# Side-chain replacements in a minibinder against a plant histone-lysine N-methyltransferase

The target is a histone-lysine N-methyltransferase, or possibly one domain of it, from flowering plants (Mesangiospermae). The site consists mostly of loops near its N terminus. Every structure and effect described here is computed, and no binding measurements are involved.

Target sequence: MAEPSNGIFTVDISAGLEKIPISAISSISNEAPATFFYISHIQYLGKYQLDPPPGCDCVGPCSDSQKCACVMKNGGKIPFRKTGGLIEEKPLIYECGPSCKYPPTCRNRVGQHGISFRLQVFKTTSMGWGVRSLDFIPTGRFVCEYIGELLDNEDAQERDNDEYLFLIGNNYYDVSRWDNLQKTIPSLRNGPGEEEENFFAVDALKCGNLARFINHSCTPNLFTQNVLYDHDNKGMPHIMLFACEDIQPLEPLAYDYNYTIDGVHDSEGNIKKKRCLCGSVECSGWLY

Starting binder, 84 residues: MSAFTPPDGSKLSPEQLELLISLLLAQEDKVRNRFKNKNGEKITYEELKDILTSMTKEQLKELIKAVGRGDWKKAVEVLKKARQ

In silico complex, binder last:
């Protein structure tokens, strides 16, 4: 049981794993968050062999005007502005990977560098713990990845407690989401496919990063963007959170969890219900 | 246990120990195949528990950092040194 000093439970919830310390504080209670093991990288099951893909051979900076193999995977344009902001959300984007010759300063290496803003876990009045930024975050900037255990569909279904189970977003495994992209971006042809062995989820219950504390909002300031850079399995993208608007210091971070009302069931098949407390005027009042 | 536990805690709680062992044992190729017991068999839960409870504070911090970053090569190196 942590005994806070001046409302601080810890000066760094990541225990040095993140480049920038992430404090956890509460001004309203002494209860600590539930126990979990902080990790900064996805825990792939040992049965998956996830080798780096072939990289680009760029000697100079990767750019739209060069025949960079990684830029071509994105349809011929680098998906990030020079400032690091994502230009346009897509079902999947590629960063340069570990096999690419151009160094870490490559413009096409953004989310792989991890958290670059000062983020803080804090106790909310009504939604348990939350995350906020101590820095201003410009629209489009990468904030954090949702980190946990990567589970295939079978393993995910066996988990009784799905409170931190992140199902990869709306229609990612539906071929129709990819139809328009097939015409212009050959690397995205057919997407991840519709076979269930291609369905994956990230579970942050036992182990995860600060993203497990980010709450839902019906009017969010973050959105999820699927990213690949270190392997070729489109079924297992990195789930990266980017700012969809300018975020002011101390503003709580939130994304849309994308639940379907009455579509969530407990282990006995009963409809689960949970109130949404985001406070937005567009809220239905229910998270699921 | 969680990262909310004070960082200078030298010993794992039973819950923290169980979580760390489960993370190590989930890594079939990267940990279990590389870190065998003296009979050449895959390391067991109890053998890992014994090793982890005998670690120095410095060794445990090093292992936790390696596991948290997914640096399984380093994690195995730490485990081998602790068993010596």
């Amino acid at each position: 049981m942590a005994e806070p000093s001046n409302g601080i439970f810890t000066v760094d919830i990541s225990a040095g794993l993140e480049k920038i310390p992430i404090s956890a504080i509460s001004s309203i209670s002494n209860e600590a968050p539930a126990t979990f093991f902080y990790i900064s990288h996805i825990q792939y099951l040992g049965k998956y062999q996830l080798d780096p893909p072939p990289g680009c051979d760029c000697v100079g900076p990767c750019s739209d005007s060069q025949k960079c193999a990684c830029v071509m995977k994105n349809g011929g344009k680098i998906p990030f502005r020079k400032t690091g902001g994502l230009i346009e959300e897509k079902p999947l984007i590629y960063e340069c990977g570990p096999s690419c010759k151009y160094p870490p300063t490559c413009r096409n290496r953004v989310g792989q560098h991890g958290i670059s803003f000062r983020l803080q876990v804090f106790k909310t009045t009504s939604m348990g713990w939350g995350v906020r930024s101590l820095d201003f975050i410009p629209t489009g900037r990468f904030v954090c990845e949702y980190i946990g255990e990567l589970l295939d569909n079978e393993d995910a279904q066996e988990r009784d407690n799905d409170e931190y189970l992140f199902l990869i977003g709306n229609n990612y495994y539906d071929v129709s989401r990819w139809d328009n992209l097939q015409k212009t971006i050959p690397s995205l042809r057919n997407g991840p496919g519709e076979e269930e062995e291609n369905f994956f989820a990230v579970d942050a219950l036992k182990c995860g990063n600060l993203a497990r504390f980010i709450n839902h909002s019906c009017t969010p300031n973050l959105f999820t963007q699927n990213v690949l850079y270190d392997h070729d399995n489109k079924g297992m993208p990195h789930i990266m959170l980017f700012a969809c608007e300018d975020i002011q210091p101390l503003e709580p971070l939130a994304y849309d969890y994308n639940y379907t009302i009455d579509g969530v069931h407990d282990s006995e098949g009963n409809i689960k219900k949970k109130r949404c407390l985001c406070g937005s005027v567009e809220c239905s009042g229910w998270l699921y | 246990m969680s990262a909310f536990t004070p960082p200078d805690g030298s010993k794992l709680s039973p819950e923290q120990l169980e979580l760390l062992i489960s993370l190590l044992l989930a890594q079939e190729d990267k940990v279990r195949n590389r870190f065998k017991n003296k009979n050449g068999e895959k390391i067991t839960y109890e053998e890992l528990k014994d090793i982890l409870t005998s670690m120095t504070k410095e060794q445990l911090k090093e292992l936790i950092k390696a596991v948290g970053r997914g640096d399984w090569k380093k994690a195995v190196e730490v485990l081998k040194k602790a068993r010596q």

Replacements always refer to the binder. Each mutant is built from and compared with the reference, the best design so far, which is initially the starting binder.

## L20F+Q27G+G68K

Binder Leu20 packs against target Phe37, while Gln27 and Gly68 hydrogen-bond to target Tyr44 and Ser40, respectively. The mutant is predicted to bind far worse. It has no reliable pose, leaving the cause unresolved.

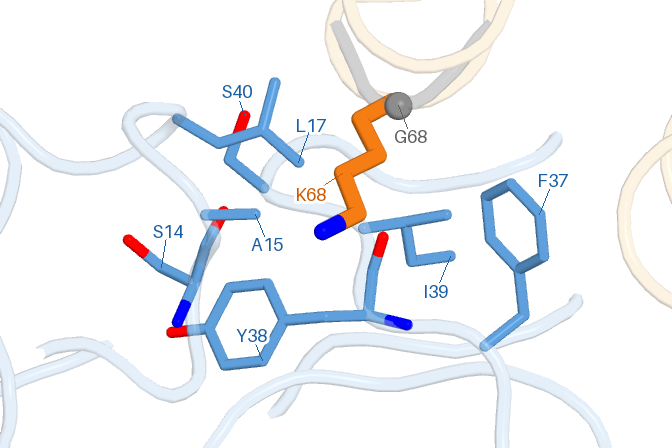
G68K overlaid on the reference pose near target Leu17 and Phe37–Ser40, with the old side chain gray, the new one orange and target residues blue. Here and below, any dashes link polar atoms that lie close in one sampled model; the text counts only contacts that most of the models share.

## L23F+E28K+R69Q

Binder Leu23 contacts target Phe37, Gln43 and Cys207, and Glu28 grazes target Gly46. Arg69 lies against target Leu17 and hydrogen-bonds to the Gly16 backbone. A large predicted loss follows. The placement is uncertain, though phenylalanine might crowd the space that leucine fills.

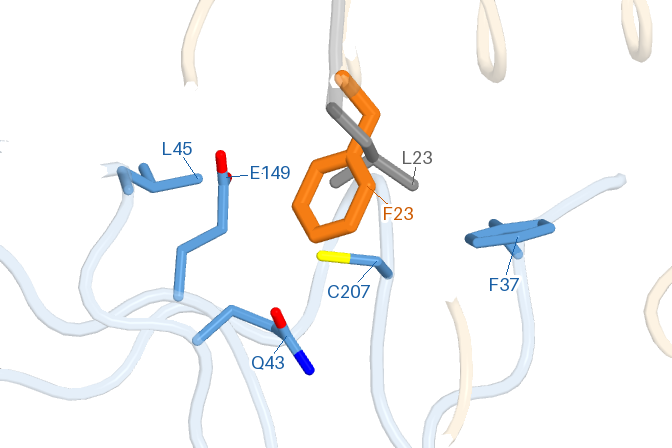
L23F with target Phe37, Gln43, Leu45, Glu149 and Cys207.

## P7F+V67A

Binder Pro7 has no lasting contact, and the backbone of Val67, in helix 3, hydrogen-bonds to target Gln43. The modelled interaction gets stronger, and this mutant becomes the reference. Phe7 covers target Thr35, Phe36 and Phe37, and Ala67 also meets Phe37. Extra nonpolar burial on this aromatic patch probably helps, although neither replacement is tested alone.

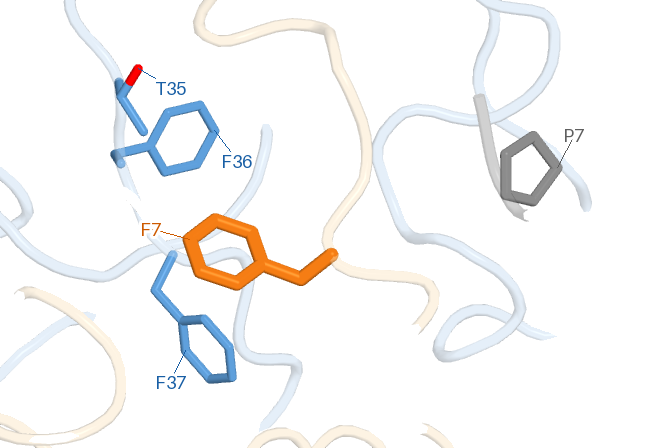
P7F with target Thr35–Phe37, the earlier binder overlaid on the mutant's pose.

## F4G+D8N+Q27G

Binder Phe4 nestles among target residues including Phe9, Ile13 and Pro33. Asp8 makes no steady contact, and Gln27 brushes target Gln43 and Tyr44. The modelled interaction gets much weaker. No dependable pose emerges; removing the well-packed ring is one plausible cause.

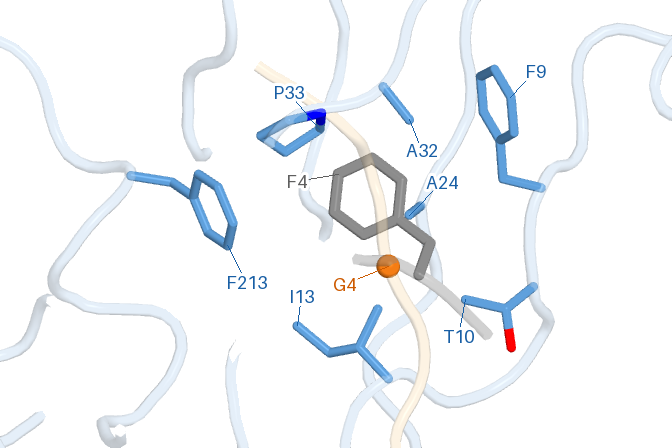
F4G overlaid on the reference pose near target Phe9, Ile13, Pro33 and Phe213.

## K30N+A67Q+R69I

Binder Lys30 skims target Tyr44, Ala67 contacts target Phe37, and Arg69 meets target Gly16 and Leu17. The result is a large predicted gain, and all three replacements carry forward. Gln67 hydrogen-bonds to target Gln43 through both backbone and side chain, Ile69 packs against target His41, and Asn30 remains peripheral. A better polar and nonpolar fit along helix 3 may explain the joint effect.

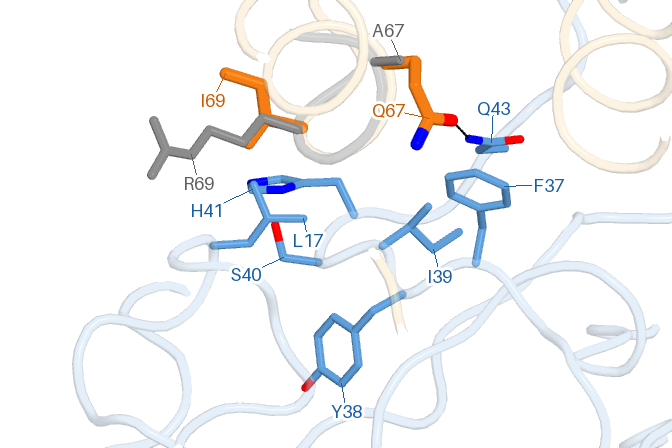
R69I and A67Q with target Leu17 and Phe37–His41, along with Gln43.

## S22Q+E28I

Binder Ser22 lightly touches target Lys206, and Glu28 shares a backbone hydrogen bond with target Leu45. This pair is predicted to bind much worse. Gln22 gains a hydrogen bond to Lys206, but Ile28 loses contact and neighbouring Gln27 leaves Leu45. The β-branched isoleucine may disturb this binder loop.

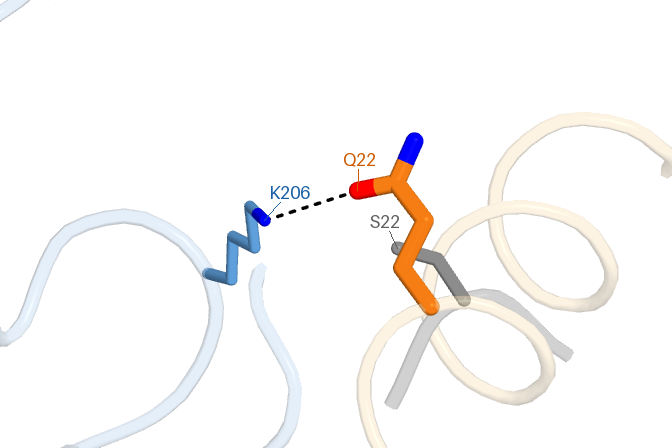
S22Q with target Lys206.

## F7I+G68K+I69G

Here binder Phe7 rests on target Asp12 and Ala15, Gly68 pairs with the target Ser40 backbone, and Ile69 contacts target His41. The modelled interaction weakens sharply. Ile7 reaches target Phe37 and Lys68 reaches target Leu17 and Ile39, but the Ser40 bond and His41 packing disappear. The new contacts apparently cannot compensate.

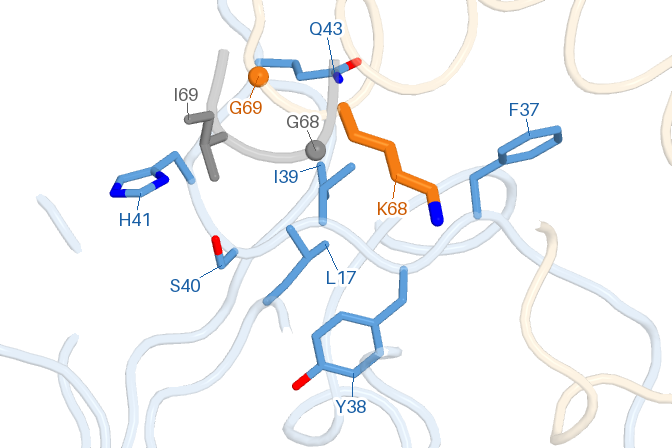
G68K and I69G with target Leu17, Phe37–His41 and Gln43.

## F4M+I64A+I69V

Binder Phe4 contacts target residues including Thr10, Ile13, Pro33 and Phe36. Ile64 grazes target Phe37, and Ile69 sits on target His41. The predicted loss is large, with no trustworthy pose. All three side chains shrink, which may leave too little hydrophobic packing.

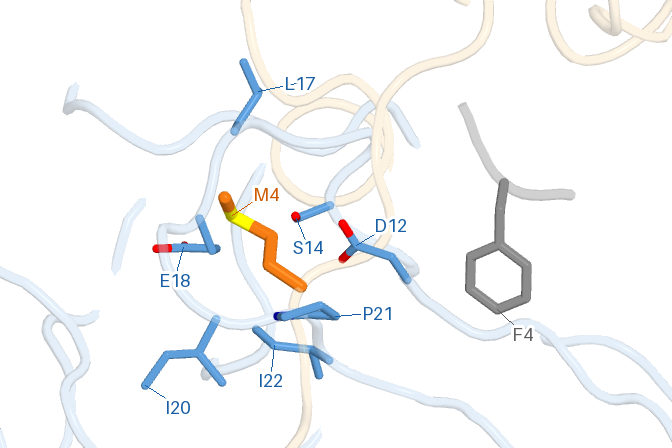
F4M overlaid on the reference pose near target Asp12, Ser14, Leu17 and Ile20.

## A3F+Q27P

Binder Ala3 lies against target Pro33 and Thr35, while Gln27 hydrogen-bonds to target Gln43 and touches Leu45. The mutant is predicted to bind far worse and cannot be placed reliably. Phenylalanine may be too bulky, and proline both restricts the backbone and lacks glutamine's hydrogen-bonding side chain.

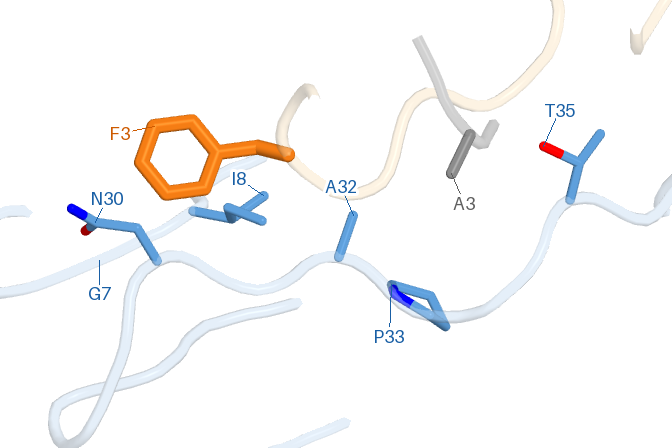
A3F overlaid on the reference pose near target Asn30, Ala32, Pro33 and Thr35.

## G68H+W72N

Binder Gly68 bonds to the target Ser40 backbone, and Trp72, in helix 4, packs against target Gln43. The modelled interaction gets much weaker. The pose shifts, His68 meets target Leu17 and Phe37 without the Ser40 bond, and Asn72 loses contact. Either loss could be responsible.

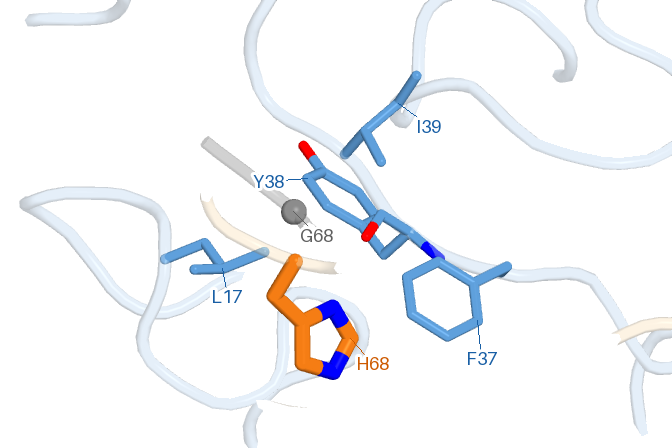
G68H with target Leu17 and Phe37–Ile39.

## A3S+G68Q

Binder Ala3 touches target Pro33 and Thr35, and Gly68 offers only its backbone bond to target Ser40. The mutant is predicted to bind better and becomes the reference. Gln68 keeps that bond, adds another to the target Tyr38 backbone, and packs against Leu17, Phe37 and Ile39. Ser3 only brushes target Ala32, while binder Met1 and Ser2 engage target Asn30. Flexible, neutral glutamine seems to fill the space while preserving the pairing absent with lysine or histidine, though Ser3 may contribute.

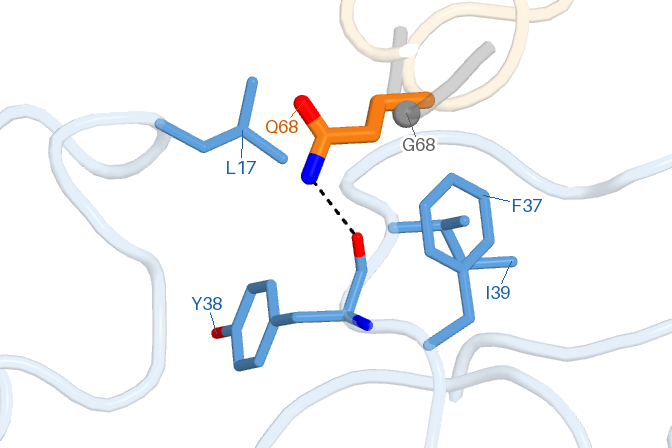
G68Q with target Leu17 and Phe37–Ile39.

## F4Y+I64V+Q67A

Binder Phe4 contacts target Thr10, Ile13, Pro33 and Phe36. Ile64 and Gln67 meet target Phe37, and the Gln67 backbone bonds to target Gln43. A predicted loss results. Tyr4 occupies much the same site and the smaller residues keep their partners, but binder Gln68 loses target Ile39 and Ser40. Trimming helix 3 may loosen its fit.

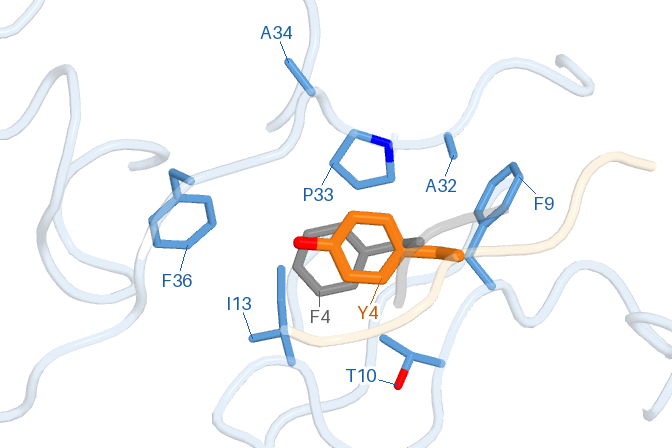
F4Y with target Phe9, Thr10, Ile13, Pro33 and Phe36.

## M1Q+Q27R

Binder Met1 rests on target Phe9 and Asn30, and Gln27 hydrogen-bonds to the target Tyr44 backbone. The modelled interaction becomes far weaker. Neither new residue holds a contact, and binder Trp72 leaves target Gln43. Arginine may be poorly accommodated near target Lys47, though the effect of M1Q cannot be separated.

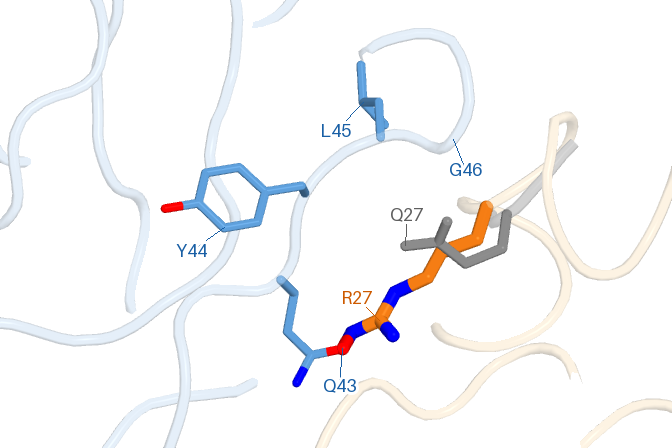
Q27R with target Gln43–Gly46.

## E15L+L20I

In helix 1, binder Glu15 contacts target Thr35 and Leu20 contacts target Phe37. This mutant is predicted to bind worse. Ile20 retains Phe37, but Leu15 finds no partner, and the binder's first two residues lose target Phe9 and Asn30. These peripheral losses may account for the decline.

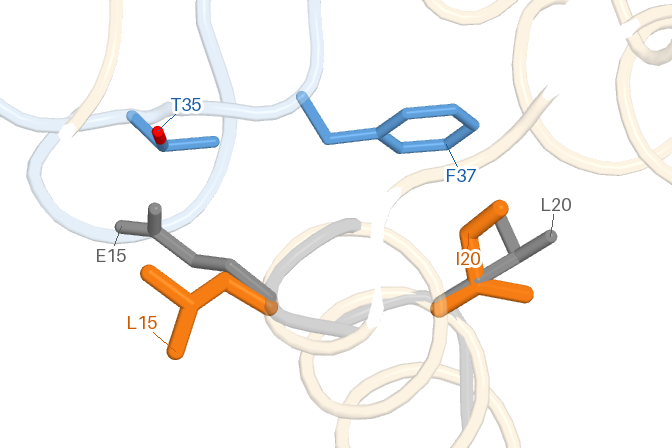
L20I and E15L with target Thr35 and Phe37.

## F4Y+S22Q

Binder Phe4 sits among target Thr10, Ile13, Pro33 and Phe36, and Ser22 grazes target Lys206. The modelled interaction is essentially unchanged, so the reference stays. Tyr4 adds packing and a backbone bond with target Phe9, while Gln22 remains marginal. Both appear tolerated, suggesting that E28I drove the earlier loss with S22Q.

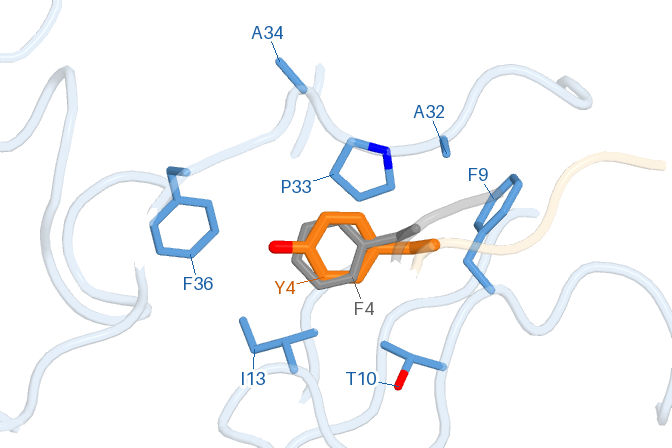
F4Y with target Phe9, Thr10, Ile13, Pro33 and Phe36.

## F4Y+L23V+K73E

Binder Phe4 has the same partners, Leu23 spans target Phe37, Lys206 and Cys207, and Lys73 has no steady contact. The modelled interaction gets weaker. Tyr4 stays in place and Glu73 remains unengaged, but Val23 no longer reaches Lys206. Since tyrosine is tolerated in the previous mutant, the shorter valine is a likely cause.

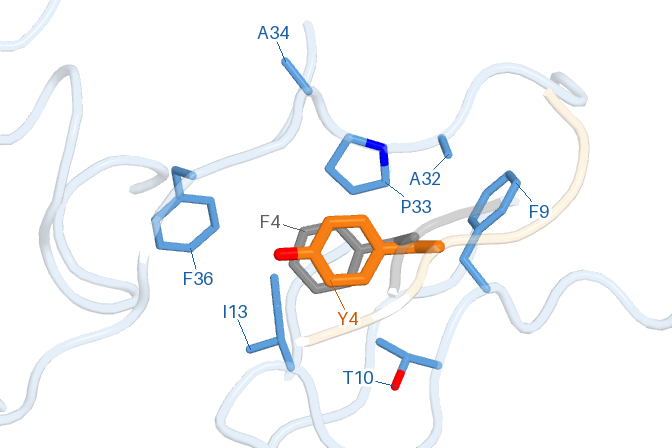
F4Y with target Phe9, Thr10, Ile13, Pro33 and Phe36.

## F4Y+S13T+L20F

Binder Phe4 again lies by target Ile13 and Pro33, Ser13 lacks a steady partner, and Leu20 contacts target Phe37. Predicted binding is about the same, and the reference is kept. Tyr4 and Phe20 preserve the old packing, and Thr13 stays unengaged. This tolerance suggests that the first mutant suffered from Q27G or G68K rather than L20F.

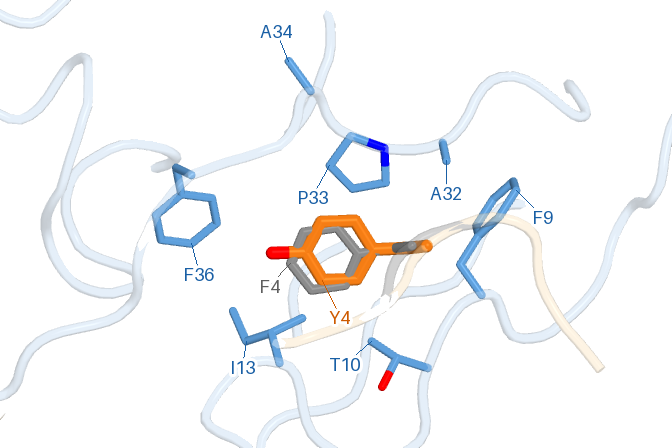
F4Y with target Phe9, Thr10, Ile13, Pro33 and Phe36.

## The resulting design and what the target favors

The best design carries A3S+P7F+K30N+V67Q+G68Q+R69I. It has a confidently modelled interface and is predicted to bind far better than the starting binder.

Final sequence: MSSFTPFDGSKLSPEQLELLISLLLAQEDNVRNRFKNKNGEKITYEELKDILTSMTKEQLKELIKAQQIGDWKKAVEVLKKARQ

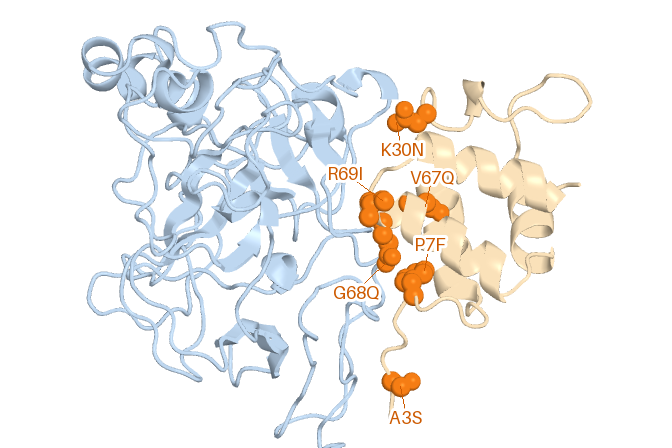
The whole final complex, with the target pale blue, the binder pale orange and side chains that differ from the start as orange spheres.

The predictions favor nonpolar coverage of target Phe37 and its neighbours by binder Phe7, Leu19, Leu20, Leu23 and Ile64, with phenylalanine also tolerated at position 20. Binder position 4 suits an aromatic ring, phenylalanine or tyrosine, against target Ile13 and Pro33.

Along target Tyr38–Tyr44, they favor neutral hydrogen-bonding residues: binder Gln27 for Tyr44, Gln67 for Gln43, and Gln68 for Tyr38 and Ser40, the latter through its backbone. Beside these, binder Ile69 and Trp72 supply packing against target His41 and Gln43.

The models discourage losing the ring at binder position 4, shrinking residues 23, 64, 69 or 72, placing glycine, proline or arginine at 27, and placing lysine or histidine at 68. Because every mutant combines replacements, each of these preferences is an inference.